Client: The target is a metal-binding protein from Cyanophyceae, or possibly one domain of it. The site spans a helical face, an adjacent strand and a loop residue, and the binder is a nanobody.

Target sequence: MTHILFVCEACGFSAEQELYEGQPGGTHLLHQLMPLYENWARKSELEIQTVGCLCACDRPCAIALGATSKITYLFGDLPPLESAEALLKLGELYLDSEDGYILPAKLPMVLRNRRYARIPPVPSV

Starting nanobody: QVQLQESGGGLVQAGGSLRLSCAASGTTSNVIYEGWYRQAPGKQREWVAGILSNGGAYYADFVKGRFTISRDNAKNTVFLQMNSLKPEDTAVYYCNRWETGSSYSRTPWGKGTQVTVSS

This is the structural model for those sequences.
């Protein structure tokens, strides 16, 4: 079963600012994430993939988290310089959840109220 | 299709130095991140160092200041300067390059370059 964290590469830095130090929000998020991910014990279980758009451009920075037979989540309004640790913690919760459901109270603080979609799994046949 | 070629390995005495190179060729998108990895016999491949598209470099804890990653953007080449080498650094060293529009693991691995450090 492949678990994927999708990172929107087209996202601006914030709703108020397209670029920070010449780079968009998605780039900053990836730059914060990669040092943590390379040292992360669960790295082999979760893929990171960039995508051009998650249709959440008015709420940068956006990510999606999905896997076969699990709930798919969309998060937005993620502060790019402050979200990377929380995303890996989210990844751990998601990996350990059989159907992908994560109790709202279990979400890291920076991610609370930033989950914009919960898409039910497509049934396996 | 990006191709990666590692070079610069060899046999060196403990305390010595080597400089590894990773040349990228083929059609490429913008780079997000490039890394060096190593695999010793009977062990899993492990991350050594990474360089971000903005030039920021970071390292695995075991490096302890002995290695330096750098990039020559004009030549699409990434380097690993390895100093104060120890026998436990003996491994095949691989580079990897992650570009926009792809997944972290999609860039094919090259053949690697052997580094052997004698005591």
């Amino acid at each position: 079963m492949t678990h994927i964290l999708f990172v929107c590469e087209a996202c601006g830095f914030s709703a108020e600012q397209e670029l920070y130090e010449g780079q968009p929000g998605g780039t900053h998020l990836l730059h914060q994430l990669m040092p943590l991910y390379e040292n992360w014990a669960r790295k082999s279980e979760l893929e990171i993939q960039t995508v051009g758009c998650l249709c959440a451009c008015d709420r940068p920075c956006a990510i999606a988290l999905g896997a076969t037979s699990k709930i798919t989540y969309l998060f937005g309004d993620l502060p790019p310089l402050e979200s990377a640790e929380a995303l890996l913690k989210l990844g751990e919760l998601y990996l350990d959840s059989e159907d992908g459901y994560i109790l709202p109270a279990k979400l890291p603080m920076v991610l609370r109220n930033r989950r914009y979609a919960r898409i039910p799994p497509v049934p396996s046949v | 299709q990006v191709q990666l070629q590692e070079s610069g390995g060899g046999l060196v005495q403990a305390g010595g130095s080597l400089r590894l190179s990773c040349a990228a060729s083929g059609t490429t998108s913008n780079v997000i991140y490039e890394g060096w990895y190593r695999q010793a016999p009977g062990k899993q491949r492990e991350w050594v160092a990474g360089i971000l598209s903005n030039g920021g470099a970071y390292y695995a804890d075991f490096v302890k200041g002995r290695f330096t990653i750098s990039r020559d953007n004009a030549k699409n080449t990434v380097f690993l300067q390895m100093n104060s080498l120890k026998p436990e650094d003996t491994a095949v060293y691989y580079c990897n390059r992650w570009e926009t529009g792809s997944s972290y693991s999609r860039t094919p691995w090259g053949k690697g370059t052997q580094v052997t450090v004698s005591s």

How do the two meet?

Consultant: All structures and binding effects here are predictions, not measurements. Numbering runs sequentially along each chain, without an antibody scheme.

The nanobody's CDR1, CDR2 and framework cover the target's helical face, around L30, H31, M34, P35 and E38. CDR3 lies along the target strand from E47 to T50, making backbone hydrogen bonds, while its W98 and Y104 reach across to the helix.

Client: What does Y104G in CDR3 do?

Consultant: It is predicted to weaken binding. The tyrosine rests against target M34, Y37 and E38, hydrogen-bonds to E38, and bonds through its backbone to E47 and I48. Glycine instead pairs with the backbone of target T50, and binder G101 and S102 lose their bonds to that residue. The ring probably helps hold the loop in register.

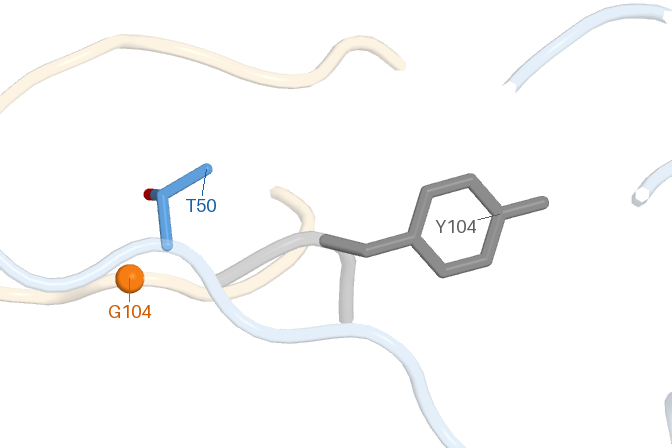
Y104G near target T50, with the old binder laid onto the new pose; close-ups show the old side chain in gray, the new in orange and target residues in blue. Throughout, dashed lines are the polar contacts of just the one model drawn; the discussion ignores those that don't recur across predictions.

Client: And I32S, in CDR1?

Consultant: Predicted binding weakens greatly. Isoleucine makes a hydrophobic contact with target L30, which a small polar serine would struggle to replace. That is only an inference, since this variant has no reliable pose.

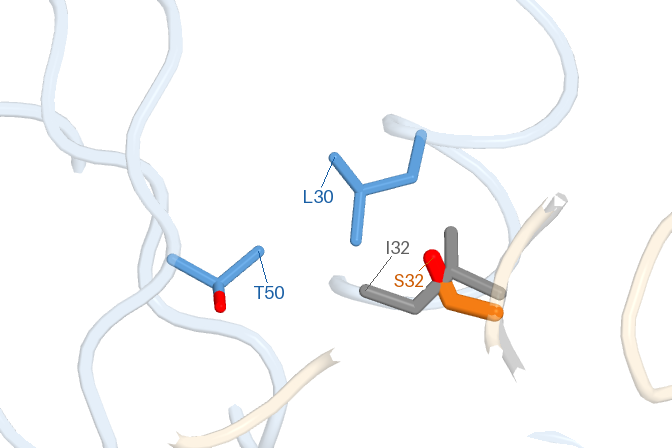
I32S with target L30 and T50.

Client: How does S53K in CDR2 fare?

Consultant: This mutation is expected to weaken binding sharply. Serine hydrogen-bonds to target H31, and a long, charged lysine may not fit where a short hydroxyl does. The variant's placement is too uncertain to confirm that.

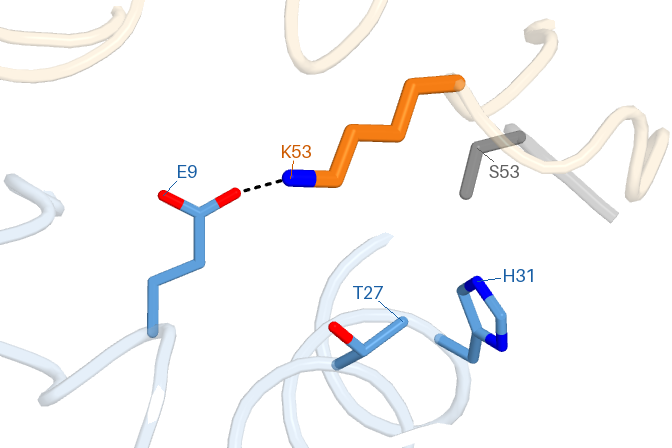
S53K with target E9, T27 and H31.

Client: What about W98H in CDR3?

Consultant: The prediction is much weaker binding. Tryptophan bridges helix and strand, touching target L30, M34, I48 and T50. No dependable pose emerges with histidine, whose polar ring plausibly suits this largely hydrophobic patch poorly.

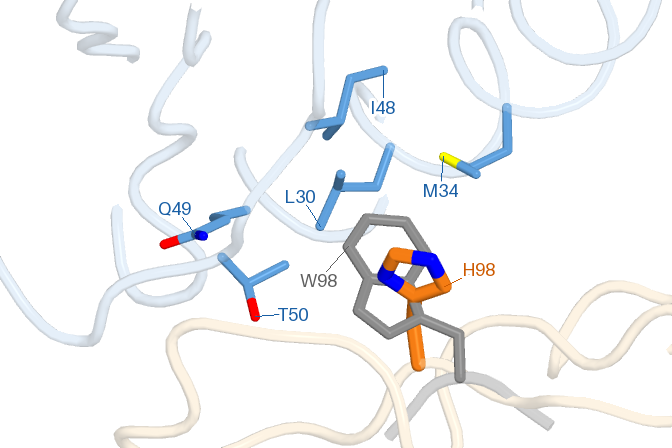
W98H with target L30, M34, I48, Q49 and T50.

Client: What happens with S103K, further along CDR3?

Consultant: It weakens predicted binding, so the starting design remains the best so far. Serine sits against target E47 and Q49, whereas lysine finds no lasting contact, despite the nearby acid. Binder S105 picks up Q49, but W98 loses target L30 and T50, and G101 loses its bond to T50. The longer side chain seems to unsettle the loop.

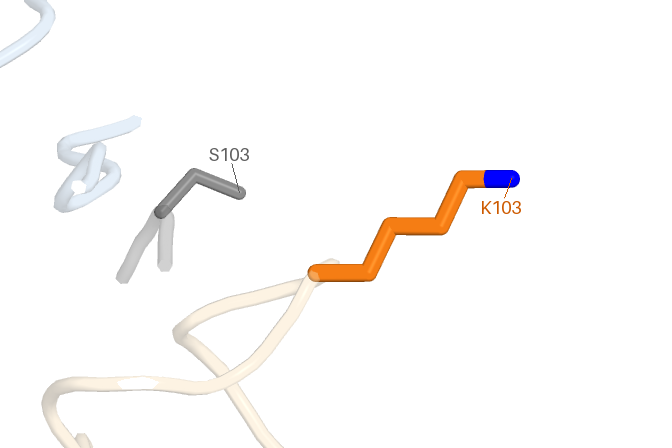
S103K, with the old binder laid onto the new pose and no target residue close enough to draw.

Client: And Y33W in CDR1?

Consultant: It is predicted to strengthen binding. Tryptophan keeps the tyrosine's contacts with target M34 and E38, including a hydrogen bond to E38, and also reaches P35. The broader ring apparently covers more of the helix while still offering a donor to the glutamate. This becomes the best design so far, and W33 carries forward.

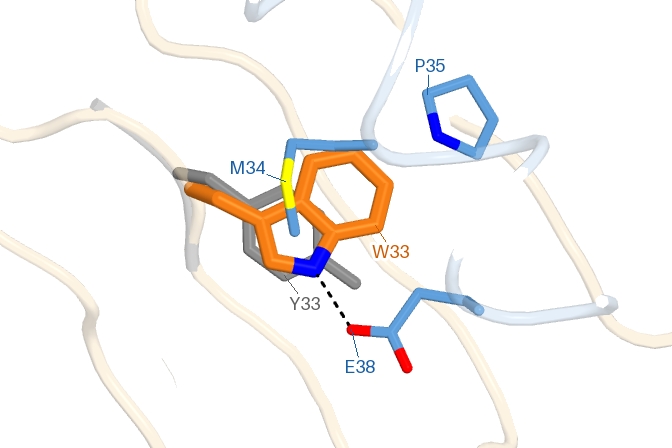
Y33W with target M34, P35 and E38.

Client: What does N30S, also in CDR1, do on that background?

Consultant: Predicted binding is essentially unchanged. Neither asparagine nor serine has a steady contact with the target, which probably explains it. The binder keeps N30.

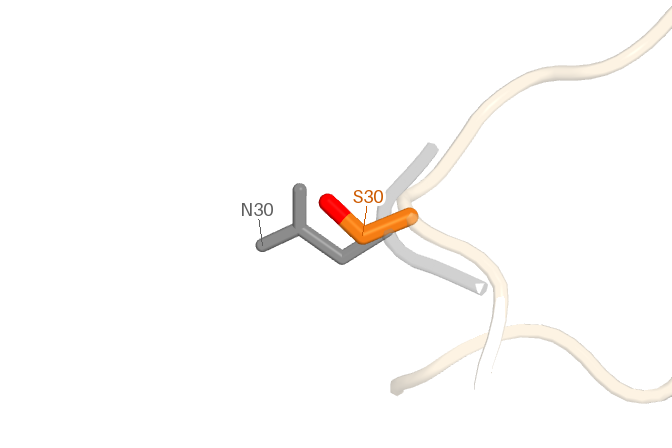
N30S, with no target residue close enough to draw.

Client: How about S105Y in CDR3?

Consultant: Binding is predicted to weaken. Serine hydrogen-bonds to target E47 through both side chain and backbone, while tyrosine merely leans on it. Binder S103 also loses target E47 and Q49, and Y104 loses M34. A new salt bridge from binder R106 to target E38 apparently cannot compensate.

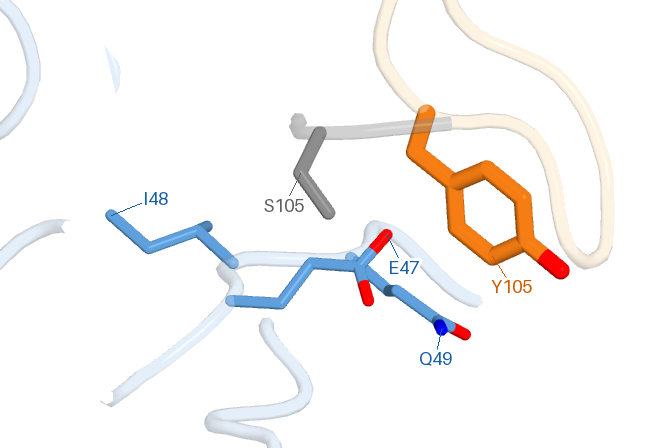
S105Y with target E47, I48 and Q49, the old binder laid onto the new pose.

Client: And arginine there, S105R?

Consultant: That is predicted to weaken binding severely. Arginine forms a salt bridge with target E47, binder R106 forms another with E38, and Y104 gains target Q49. Yet the serine's hydrogen bonds disappear, along with binder G101's bond to T50 and S103's contacts with E47 and Q49. Pairing charges seems to matter less here than seating the loop along the strand.

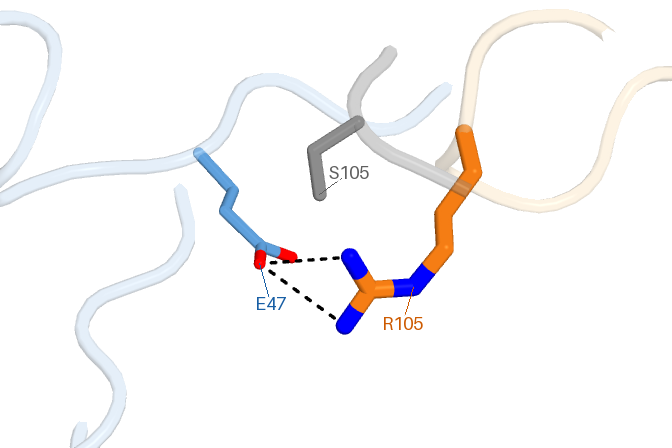
S105R with target E47.

Client: What does Y104R do?

Consultant: The modelled effect is weaker binding. Arginine preserves the backbone bonds to target E47 and I48, touches I48 and makes a salt bridge with E38. However, the ring's packing against target M34, Y37 and E38 is gone. Together with the glycine variant, this suggests that the aromatic surface itself matters.

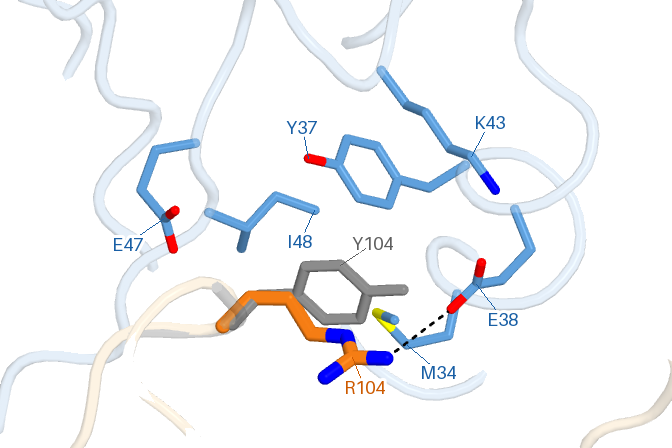
Y104R with target M34, Y37, E38, K43, E47 and I48.

Client: How does S105L compare?

Consultant: It leaves predicted binding about level, so S105 stays. Leucine gives up the side-chain hydrogen bond to target E47 but keeps the backbone one, and lies against S44 and E47. Binder Y104 loses its packing against E38. Tyrosine and arginine both lost that backbone bond, so it may count for more than the serine hydroxyl.

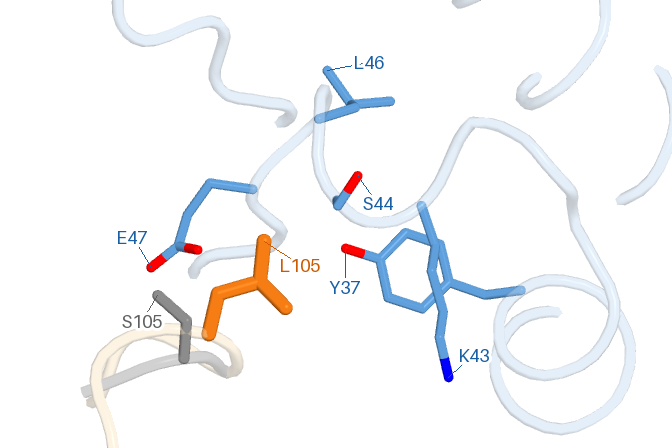
S105L with target Y37, K43, S44, L46 and E47.

Client: What about T100Y in CDR3?

Consultant: Stronger binding is predicted. Threonine only grazes target E9 and T50, whereas tyrosine lies against E9 and hydrogen-bonds to T27. Its extra reach appears to outweigh the loss of binder W98's contact with T50. The best design so far now carries W33 and Y100.

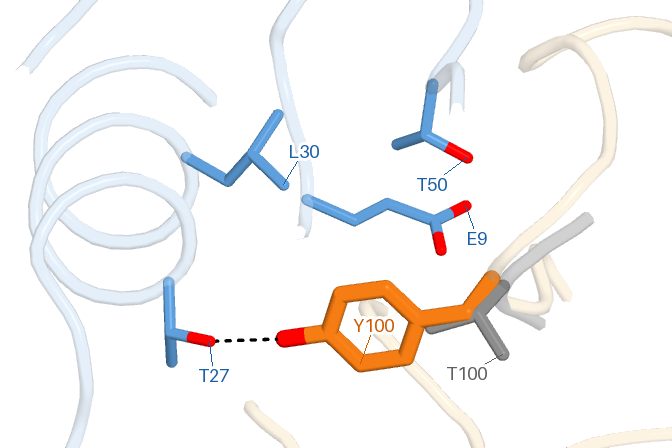
T100Y with target E9, T27, L30 and T50.

Client: And W98F on top of those?

Consultant: This mutation is predicted to strengthen binding, and it joins the best design so far. Phenylalanine keeps target M34 and I48, gives up L30 and recovers T50. Nearby, binder S103 gains a hydrogen bond to target E47, and Y104 reaches K43. A smaller ring may let the loop settle more closely, provided it is hydrophobic, as the contrast with histidine suggests.

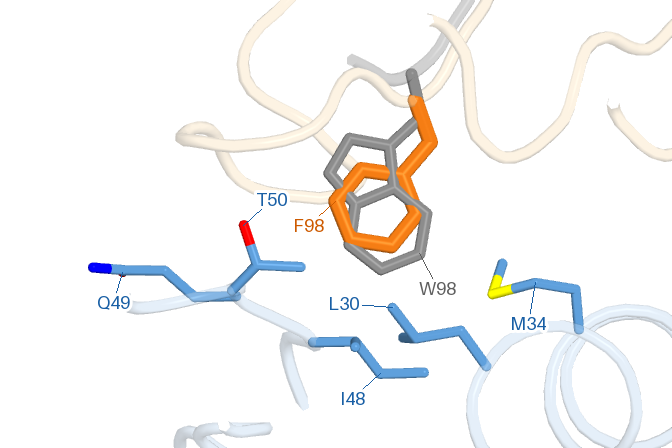
W98F with target L30, M34, I48, Q49 and T50.

Client: What is the effect of S103D?

Consultant: A large weakening of binding is predicted. Serine's hydrogen bond to target E47 and its packing against E47 and Q49 give way to a backbone bond to Q49. Binder S102 loses its backbone pairing with T50, and Y104 leaves target M34 and Y37. New links appear from binder S105 to T50 and from R106 to E38, consistent with a displaced loop. Repulsion between the aspartate and E47 may contribute.

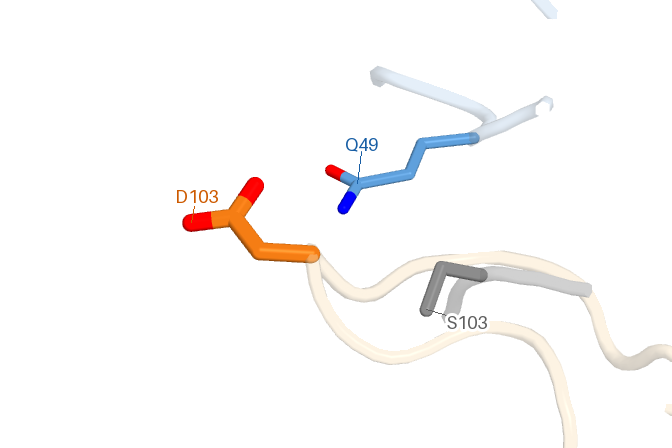
S103D with target Q49, the old binder laid onto the new pose.

Client: How does S105V do?

Consultant: It is expected to weaken binding markedly. Valine loses the serine's hydrogen bonds to target E47 and only brushes Q49. Binder S103 also lets go of E47, and S102 loses its backbone pairing with T50, though Y100 gains target L30. Since leucine was tolerated on an earlier background, hydrophobicity alone is an unlikely cause. Valine's branching next to the backbone may be the difficulty.

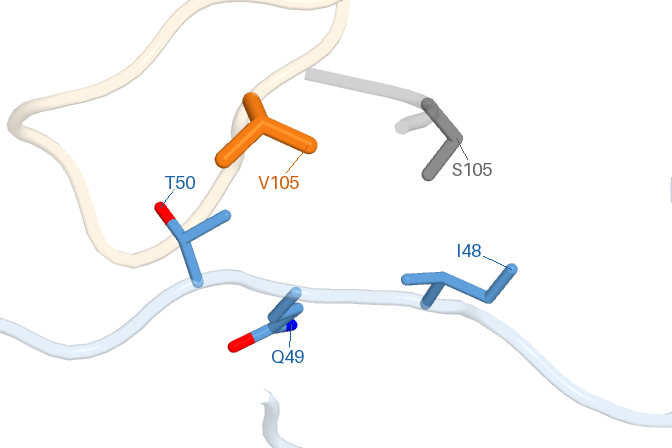
S105V with target I48, Q49 and T50, the old binder laid onto the new pose.

Client: What about L52A in CDR2?

Consultant: There is little change in predicted binding. Leucine and alanine both touch target H31, so the extra bulk seems dispensable in this design. L52 is retained.

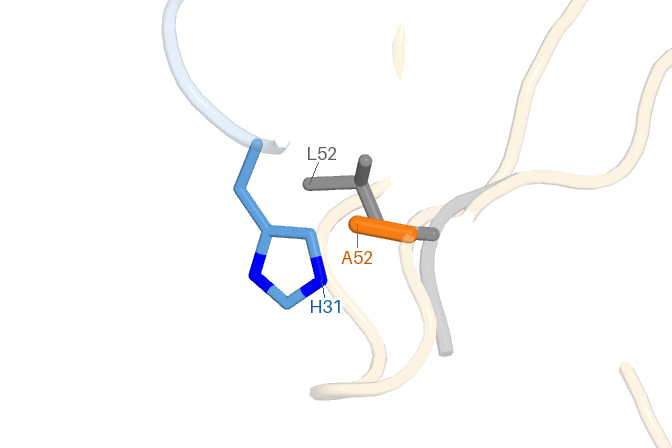
L52A with target H31.

Client: And S103M in CDR3?

Consultant: Methionine is predicted to weaken binding. It still lies against target E47 and Q49 but lacks the serine's hydrogen bond to E47, and binder Y104 loses target K43. Taken with lysine and aspartate, this suggests that the position suits a small, uncharged side chain able to donate a hydrogen bond.

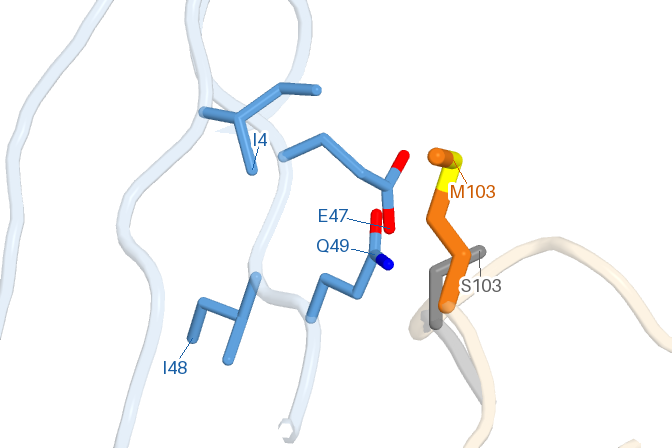
S103M with target I4, E47, I48 and Q49.

Client: What does Y100F do?

Consultant: Binding is predicted to stay about the same, so Y100 remains. Phenylalanine loses the hydrogen bond to target T27, but keeps E9 and rests against T27 and L30. Either the ring supplies most of the benefit over threonine, or the new packing makes up for the missing hydroxyl.

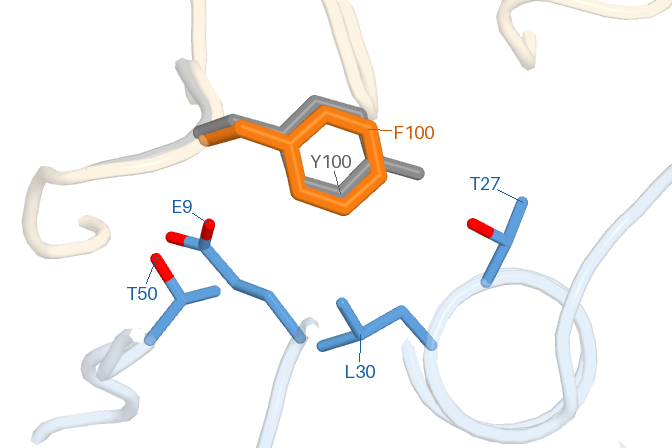
Y100F with target E9, T27, L30 and T50.

Client: Which design is best overall?

Consultant: The one carrying Y33W, T100Y and W98F. It is predicted to bind far more strongly than the start, and its interface is modelled with confidence.

Final nanobody: QVQLQESGGGLVQAGGSLRLSCAASGTTSNVIWEGWYRQAPGKQREWVAGILSNGGAYYADFVKGRFTISRDNAKNTVFLQMNSLKPEDTAVYYCNRFEYGSSYSRTPWGKGTQVTVSS

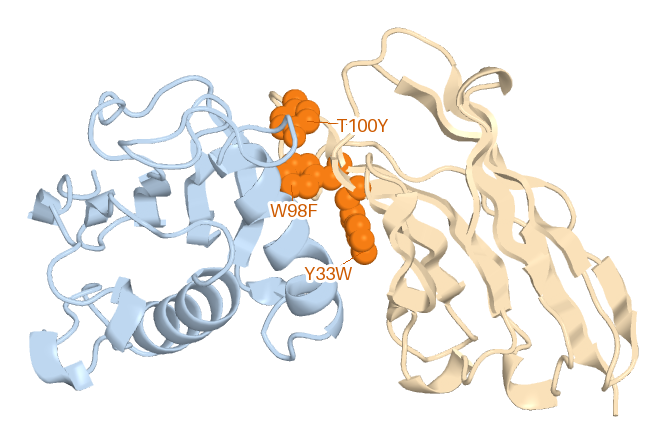
The whole final complex, with the target in pale blue, the binder in pale orange and side chains that differ from the start as orange spheres.

Client: So what does this target want from a binder?

Consultant: The predictions favor aromatic side chains around target M34, with CDR3 held along the strand from E47 to T50. On the binder, that means tryptophan at 33 to cover the helix and bond to E38, phenylalanine at 98 between M34 and I48, and tyrosine at 104 against target M34, Y37 and E38. Either tyrosine or phenylalanine serves at 100, beside target E9 and T27.

They also favor keeping the binder's hydrophobic I32 and small polar S53, though each was replaced only once and neither variant had a reliable pose. Serine is preferred at 103, while 105 accepts serine or leucine, which both preserve the backbone bond to target E47. Binder positions 30 and 52 tolerate the smaller residues tried.

The predictions argue against a polar ring at 98, removing the ring at 104, long or charged side chains at 103, and tyrosine, arginine or valine at 105. The target's E38 and E47 invite positive charges, but no variant that gains a salt bridge to them is predicted to bind more strongly, as each also gives up ring packing or hydrogen bonds along the strand.